# Side-chain edits in a minibinder modelled against bacterial shikimate kinase

The binder covered a patch of bacterial shikimate kinase formed by helices and their adjoining loops, where aromatic and aliphatic side chains lay among several lysines and an aspartate. All structures and binding outcomes described here were computed, and none was measured.

Target sequence: MDRIYIVGYMGAGKTTAARRLAQRMGWEVVDTDALFEEKYKISVNDFFNKYDEPLYRKLESEVLKATESLDHVVVSTGGGTACFFDNMDWMNQHGLTVFLRISPQAAVDRVIHSRHKRPLVEGKSEEELTEFVNQHYASRLPFYEQARITAKSEDFDIESLMEAIKDIL

Starting binder, 63 residues: MSEIIDILIEMMSFLNSEEQFLREELKKSGGNPKIKKILEAVEEINKKVFKLLNKELKKDEEQ

Here is the predicted structure of the unmutated complex.
Amino acid sequence: MDRIYIVGYMGAGKTTAARRLAQRMGWEVVDTDALFEEKYKISVNDFFNKYDEPLYRKLESEVLKATESLDHVVVSTGGGTACFFDNMDWMNQHGLTVFLRISPQAAVDRVIHSRHKRPLVEGKSEEELTEFVNQHYASRLPFYEQARITAKSEDFDIESLMEAIKDIL
Amino acid sequence: MSEIIDILIEMMSFLNSEEQFLREELKKSGGNPKIKKILEAVEEINKKVFKLLNKELKKDEEQ
């Protein structure tokens, strides 16, 4: 096994979980948003404002699939990455997938505290944001649930995740 | 992807890099008008590249 992909909704803490897992495994951590921004010389947020989502999703998928060339890495993916094209199926064929599950209420709370940093939710009131997150997360959940392992974001238990990974190996 | 699409994406990435550099130079200079004029020209070219890229992507999908 050469790669682990962390998927999950915005606010789940995927990058932090990926770093902790990589540290325990002696692996490297890679963030696909960072890979995108280095390759295309523009932040993801600025890309959405300057261009459009169809182009972003196409290039995001290409960045994701380029990680096939990496070994012994934990890959943190964007909140929408698993939900487009064949990306989730591709990740299941090229590595081990972990869904970092967050409750809808926790997701709303975390998104409220960082909404100005997120392109999909910038400018929404708290009431609009709550309704958006509940519906948006529900529509994305079926993609995340295709992951081989589910780990809880709240009270993240690295030991349980390590045991689940060992059981699949 | 076709060769034309790849070239347009490479141009987009280069122009984004140049815009970032020019914005930093503009900030360091306290708003130098010559740097601002060059930045505006690069941004205009980048808009044209995006327009062409969208046209080529739609053409590729139809085939």
């Amino acid at each position: 096994m050469d790669r682990i992909y962390i998927v999950g909704y915005m606010g789940a803490g995927k990058t932090t979980a990926a770093r902790r897992l990589a540290q325990r495994m002696g692996w490297e951590v890679v963030d696909t948003d960072a890979l995108f921004e280095e390759k295309y010389k523009i932040s993801v947020n600025d890309f959405f404002n300057k261009y459009d989502e169809p182009l972003y999703r196409k290039l995001e998928s290409e960045v994701l699939k380029a990680t096939e060339s990496l070994d012994h890495v934990v890959v943190s993916t964007g909140g929408g990455t698993a939900c487009f094209f064949d990306n989730m199926d591709w990740m299941n064929q090229h590595g081990l997938t972990v869904f970092l599950r967050i409750s809808p209420q926790a997701a709303v709370d975390r998104v409220i505290h960082s909404r100005h940093k997120r392109p999909l939710v910038e400018g929404k009131s708290e009431e609009e944001l709550t309704e958006f997150v509940n519906q948006h997360y529900a529509s994305r959940l079926p993609f995340y649930e295709q992951a081989r392992i589910t780990a809880k974001s709240e009270d993240f238990d690295i030991e349980s995740l390590m045991e689940a990974i060992k059981d699949i190996l | 992807m076709s060769e034309i699409i790849d070239i347009l994406i490479e141009m987009m990435s280069f122009l984004n890099s140049e815009e970032q550099f020019l914005r930093e130079e503009l900030k360091k200079s306290g708003g130098n008008p010559k740097i601002k004029k060059i930045l505006e020209a690069v941004e205009e070219i980048n808009k044209k590249v995006f327009k062409l890229l969208n046209k080529e992507l739609k053409k590729d999908e139809e085939q």

The binder's first helix lay against target Tyr40, Lys41, Ile42, Phe47, Lys50 and Tyr51, and its second against Tyr51, Asp52, Leu55 and Lys58. Each trial was made on, and compared with, the best design so far, called the template.

## Trial 1: p.Glu19Lys

By the model's reckoning, the p.Glu19Lys variant was a far weaker binder than the template. Glu19, on the first helix, had formed a salt bridge with target Lys50. The variant could not be placed reliably, but reversing the charge presumably turned attraction into repulsion.

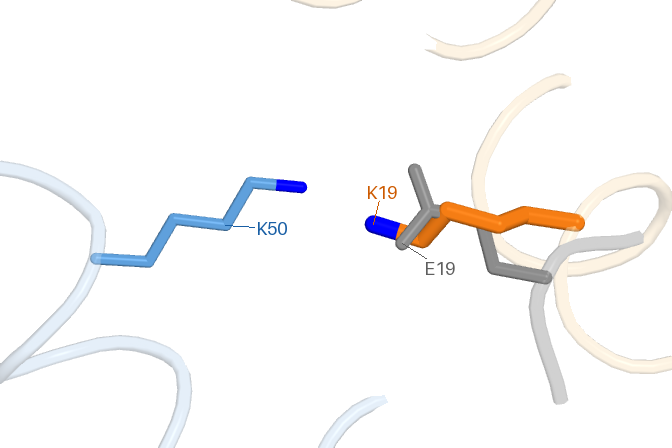
Binder p.Glu19Lys beside target Lys50, with the old side chain gray, the new one orange and target residues blue, as in all close-ups. In every panel, a dashed line is a polar contact in that particular model; the text counts only contacts that most of the models share.

## Trial 2: p.Ser13Tyr

Scoring p.Ser13Tyr returned a large predicted loss. Ser13, on the first helix, had only grazed target Lys39, Tyr40 and Lys41. No dependable complex emerged with tyrosine, whose ring may have been too bulky for that space.

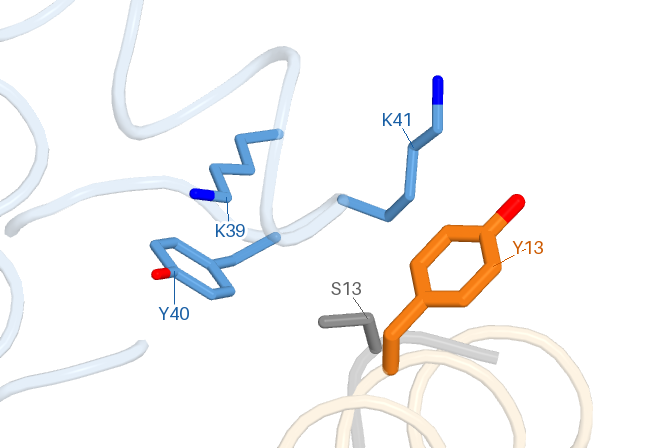
Binder p.Ser13Tyr with target Lys39, Tyr40 and Lys41.

## Trial 3: p.Ile9Phe and p.Leu57Glu

The predicted affinity conferred by p.Ile9Phe with p.Leu57Glu trailed far behind the template's. Ile9, on the first helix, had rested against target Tyr40, and Leu57, on the second, against target Lys58. The variant's placement was uncertain, and the effect of added bulk at position 9 could not be separated from that of added charge at 57.

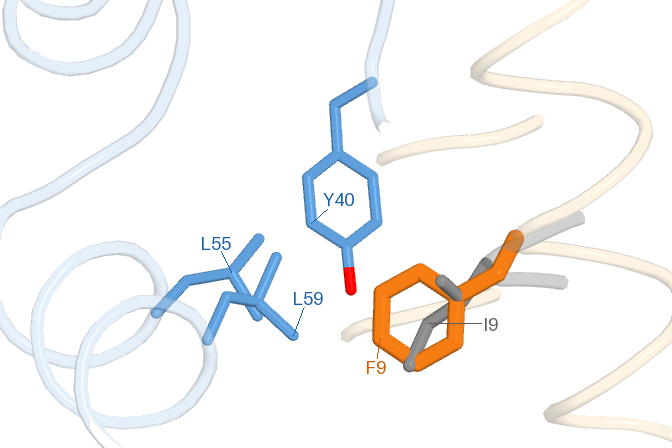
Binder p.Ile9Phe with target Tyr40, Leu55 and Leu59.

## Trial 4: p.Asn16Met

If p.Asn16Met were made, binding would probably be severely compromised. Asn16, on the first helix, had hydrogen-bonded to the backbone of target Tyr40 and to Lys50 and Tyr51, while lying against Lys41 and Ile42. Methionine lacks the amide behind that network, which may explain why the model found no convincing arrangement.

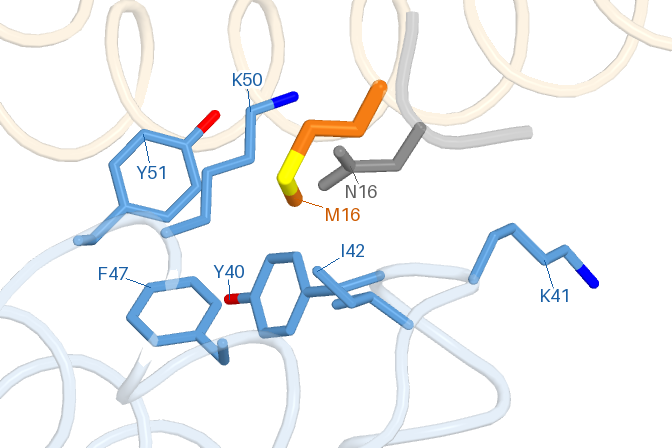
Binder p.Asn16Met among target Tyr40, Lys41, Ile42, Phe47, Lys50 and Tyr51.

## Trial 5: p.Ser13Thr

For the p.Ser13Thr variant, the computed strength of binding grew. Where serine had made only glancing contact, threonine settled against target Tyr40 and Lys41. Its extra methyl group apparently filled a small gap that could not take tyrosine. The edit was carried into the template.

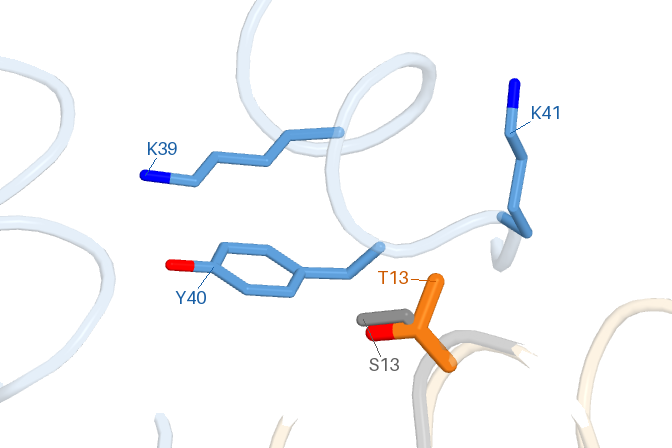
Binder p.Ser13Thr with target Lys39, Tyr40 and Lys41.

## Trial 6: p.Asn46Ser

The model rated the p.Asn46Ser variant a stronger binder than the template. Asn46, on the second helix, had touched and hydrogen-bonded to target Tyr51. Serine bonded to target Lys50 instead, and binder Asn16 gained packing against Tyr51. The shorter side chain may have let the binder sit more closely around that ring. The edit was retained.

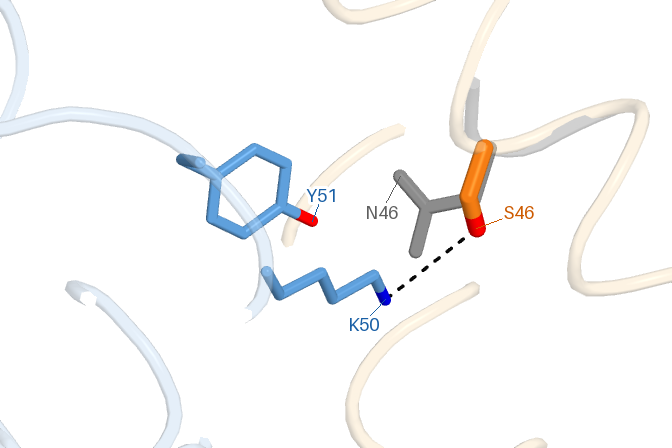
Binder p.Asn46Ser with target Lys50 and Tyr51.

## Trial 7: p.Asn16Glu and p.Phe50Tyr

For p.Asn16Glu with p.Phe50Tyr, the computed verdict was a large loss. Glu16 formed a salt bridge with target Lys50 and kept contact with Ile42 and Tyr51, but lost Lys41 and the bond to the Tyr40 backbone. On the second helix, binder Tyr50 preserved phenylalanine's packing against target Tyr51, Asp52 and Leu55 and added a hydrogen bond to Asp52. The lost backbone bond may have outweighed these additions, although neither edit was tested alone.

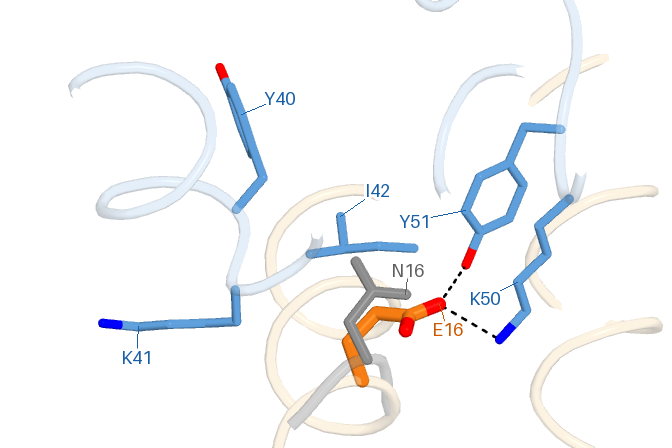
Binder p.Asn16Glu with target Tyr40, Lys41, Ile42, Lys50 and Tyr51.

## Trial 8: p.Ser17Gly and p.Asn54Lys

The modelled affinity conferred by p.Ser17Gly with p.Asn54Lys exceeded that of the template. Position 17, on the first helix, merely brushed target Lys41 before and after. On the second helix, Asn54 had skimmed target Asp52 and Leu55, whereas Lys54 lay against Asp52 and formed a salt bridge with it. That charge pair was a plausible contributor, but the gain could be credited only to the edits together. Both were carried forward.

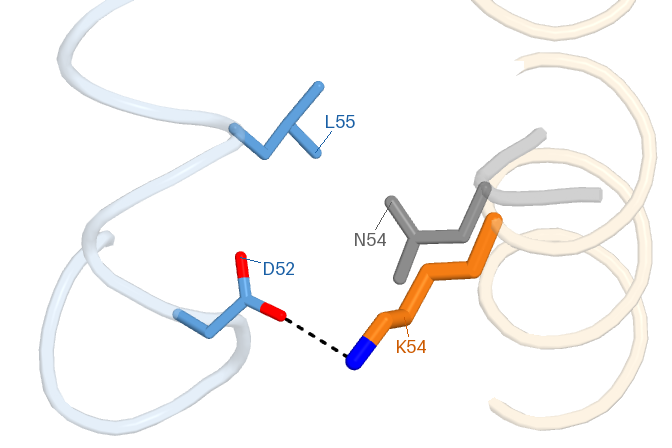
Binder p.Asn54Lys with target Asp52 and Leu55.

## Trial 9: p.Asn16His

Binding would probably be compromised if p.Asn16His were made. Histidine kept contact with target Ile42 and a hydrogen bond to Lys50, but gave up Lys41, Tyr51 and the Tyr40 backbone. Binder Ser46 also lost its bond to target Lys50. New contacts, from binder Met1 to target Glu62 and binder Met12 to target Leu55, did not compensate. The ring seemed unable to reproduce the geometry of asparagine's compact amide.

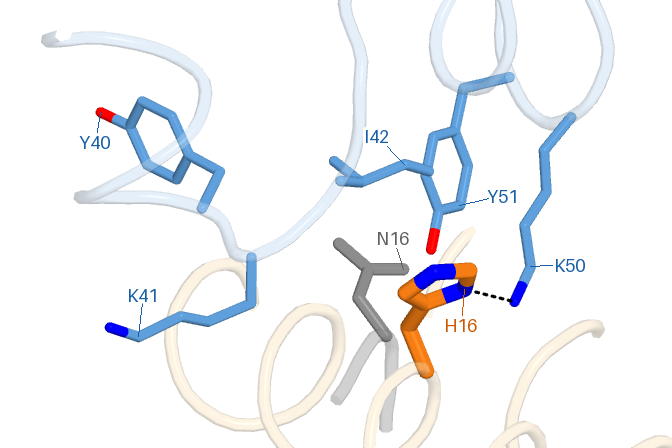
Binder p.Asn16His with target Tyr40, Lys41, Ile42, Lys50 and Tyr51.

## Trial 10: p.Phe50Lys

For the p.Phe50Lys variant, predicted binding strength shrank sharply. The new lysine still touched target Tyr51 and hydrogen-bonded to the backbone of target Lys50, but abandoned Asp52 and Leu55. Binder Met12 gained contact with target Tyr40, while binder Asn16 lost its packing against Tyr51. A flexible, charged chain was probably a poor substitute for a broad hydrophobic ring.

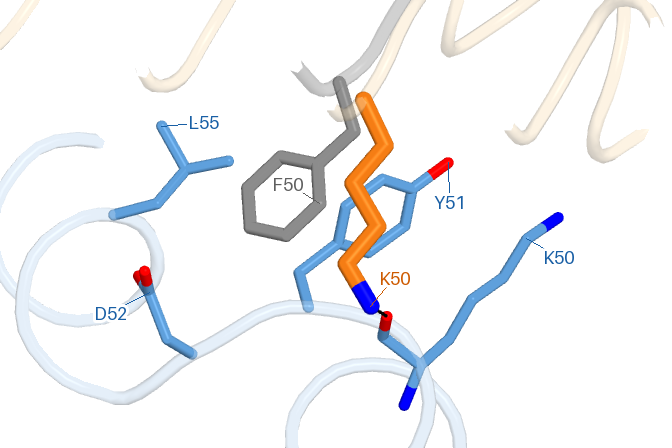
Binder p.Phe50Lys with target Lys50, Tyr51, Asp52 and Leu55.

## Trial 11: p.Ser46Met and p.Phe50Ile

By the model's reckoning, the variant carrying p.Ser46Met and p.Phe50Ile was a much weaker binder than the template. The edits removed the hydroxyl that had bonded to target Lys50 and the ring that had spanned target Tyr51, Asp52 and Leu55. No trustworthy complex was obtained, and either change could have been responsible.

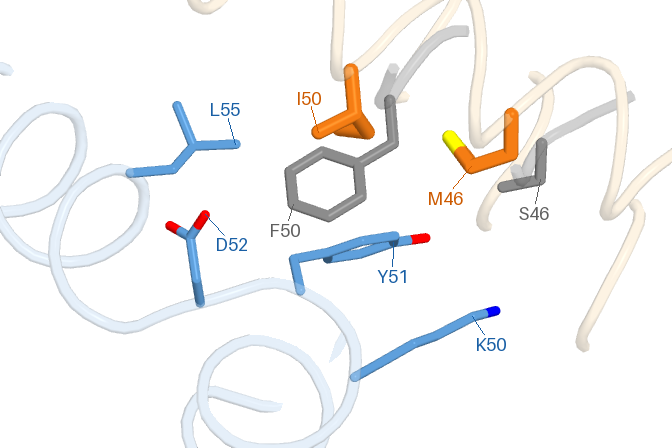
Binder p.Ser46Met and p.Phe50Ile with target Lys50, Tyr51, Asp52 and Leu55.

## Trial 12: p.Gln20Met

The computed verdict on p.Gln20Met was roughly neutral. Gln20, on the first helix, had been marginally in contact with target Lys41, and methionine found no lasting partner. The position appeared too peripheral to contribute much, and the template kept glutamine.

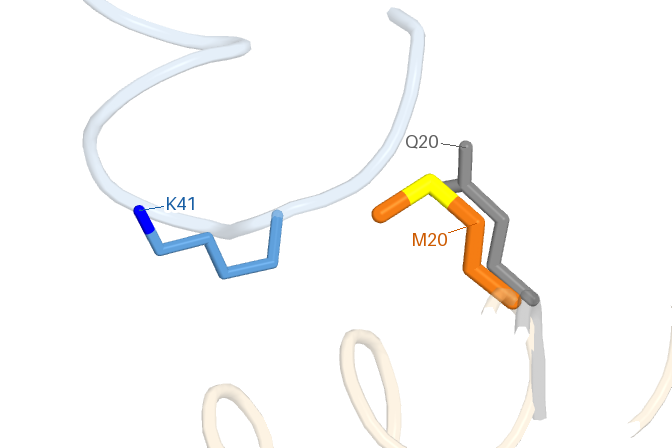
Binder p.Gln20Met near target Lys41.

## Trial 13: p.Met11Ile

The predicted affinity conferred by p.Met11Ile about equalled that of the template. Neither side chain at this first-helix position engaged the target consistently, so exchanging one hydrophobic residue for another presumably left the interface alone. The edit was not adopted.

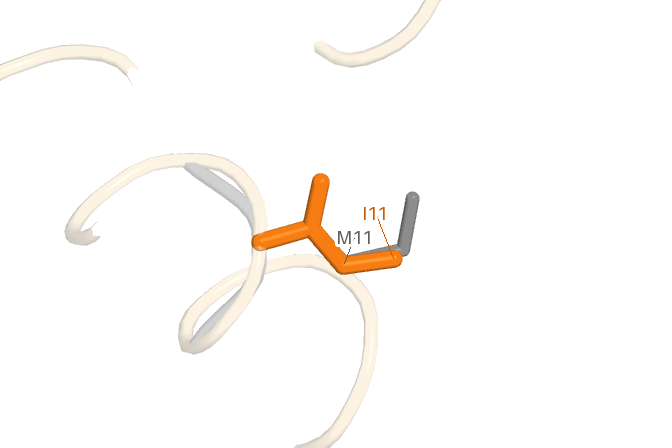
Binder p.Met11Ile, with no target residue close enough to be drawn.

## Trial 14: p.Ser46Trp

If p.Ser46Trp were made, binding would be expected to suffer. Tryptophan traded serine's hydrogen bond to target Lys50 for one to Tyr51 and leaned on both residues, and binder Met12 gained contact with target Tyr40. However, binder Phe50 lost its hold on target Asp52 and Leu55. The large indole may have displaced the second helix, consistent with a preference for a small residue here.

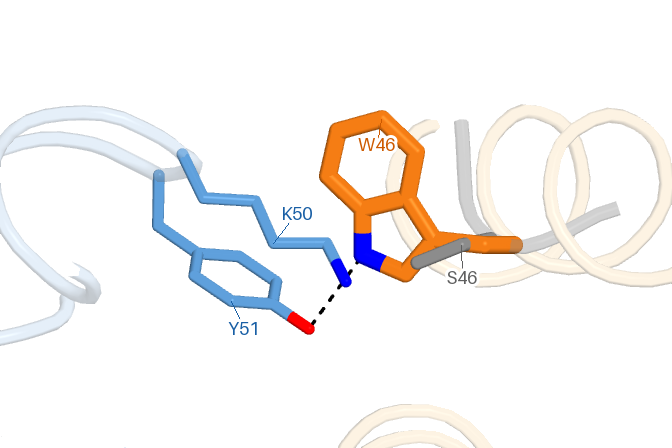
Binder p.Ser46Trp with target Lys50 and Tyr51.

## Trial 15: p.Lys37Ala

For the p.Lys37Ala variant, the modelled strength of binding persisted at about the template's level. Neither lysine nor alanine at this second-helix position made sustained contact with the target, which probably explained the tolerance. The template kept lysine.

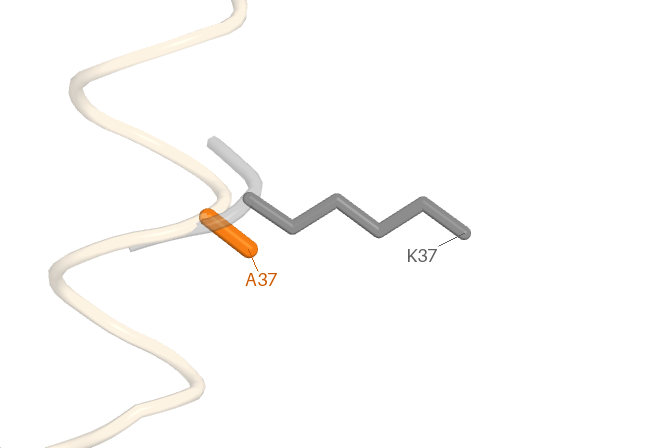
Binder p.Lys37Ala, with no target residue near enough to be shown.

## Trial 16: p.Met12Leu and p.Leu57Glu

The model judged the variant with p.Met12Leu and p.Leu57Glu a weaker binder than the template. Met12, on the first helix, had reached target Phe47 and Tyr51, whereas the shorter, branched leucine met only Tyr51. Glu57 replaced leucine's packing against target Lys58 with faint contact to Leu55 and Lys58, and formed no salt bridge. Lost packing at either position could have explained the decline.

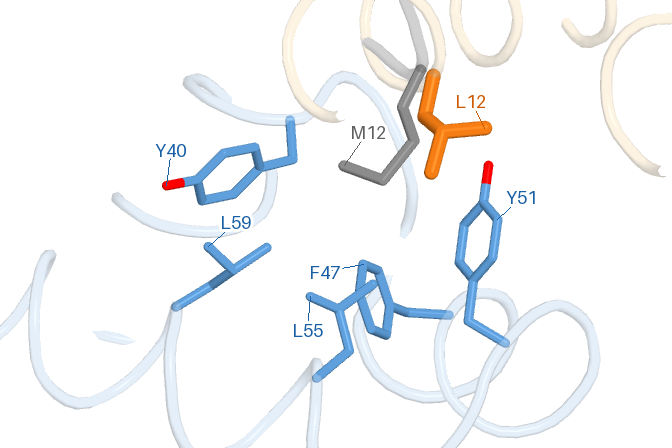
Binder p.Met12Leu with target Tyr40, Phe47, Tyr51, Leu55 and Leu59.

## The final design and what the predictions favored

The best design overall came from trial 8 and carried p.Ser13Thr, p.Ser17Gly, p.Asn46Ser and p.Asn54Lys. It was predicted to bind far better than the starting design, with a confidently modelled interface.

Final binder: MSEIIDILIEMMTFLNGEEQFLREELKKSGGNPKIKKILEAVEEISKKVFKLLKKELKKDEEQ

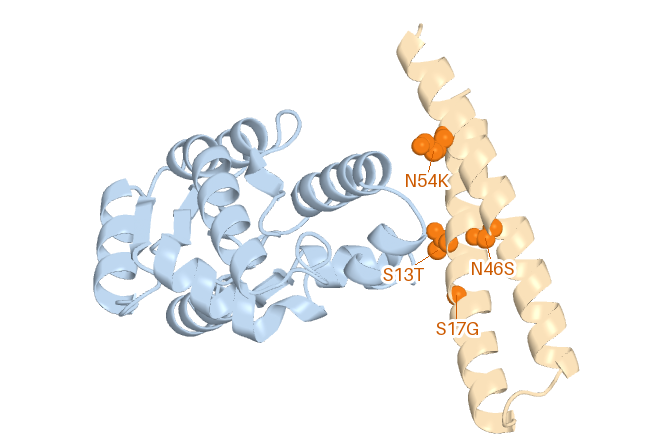
The whole final complex, with the target pale blue, the binder pale orange and side chains that differ from the start as orange spheres.

The predictions favored asparagine at binder position 16, where a compact amide linked the target's Tyr40 backbone, Lys50 and Tyr51, and phenylalanine at binder position 50, covering target Tyr51, Asp52 and Leu55. Every variant that altered either fared worse. Small hydroxyl-bearing residues suited the flanking sites: binder Thr13 against target Tyr40 and Lys41, and binder Ser46 at target Lys50.

Complementary charges were also favored, with binder Glu19 facing target Lys50 and, on evidence shared with p.Ser17Gly, binder Lys54 facing target Asp52. Hydrophobic side chains completed the interface: binder Ile9 on target Tyr40, Met12 on Phe47 and Tyr51, Leu53 on Leu55, and Leu57 on Lys58. Of these binder residues, Leu53 was never varied and the others only in paired edits. The substitutions tried at binder positions 11, 20 and 37 made little predicted difference.

The predictions argued against large rings at binder positions 13 and 46, positive charge at 19 or 50, and new polar contacts gained at the expense of the Asn16 network or the packing of Phe50.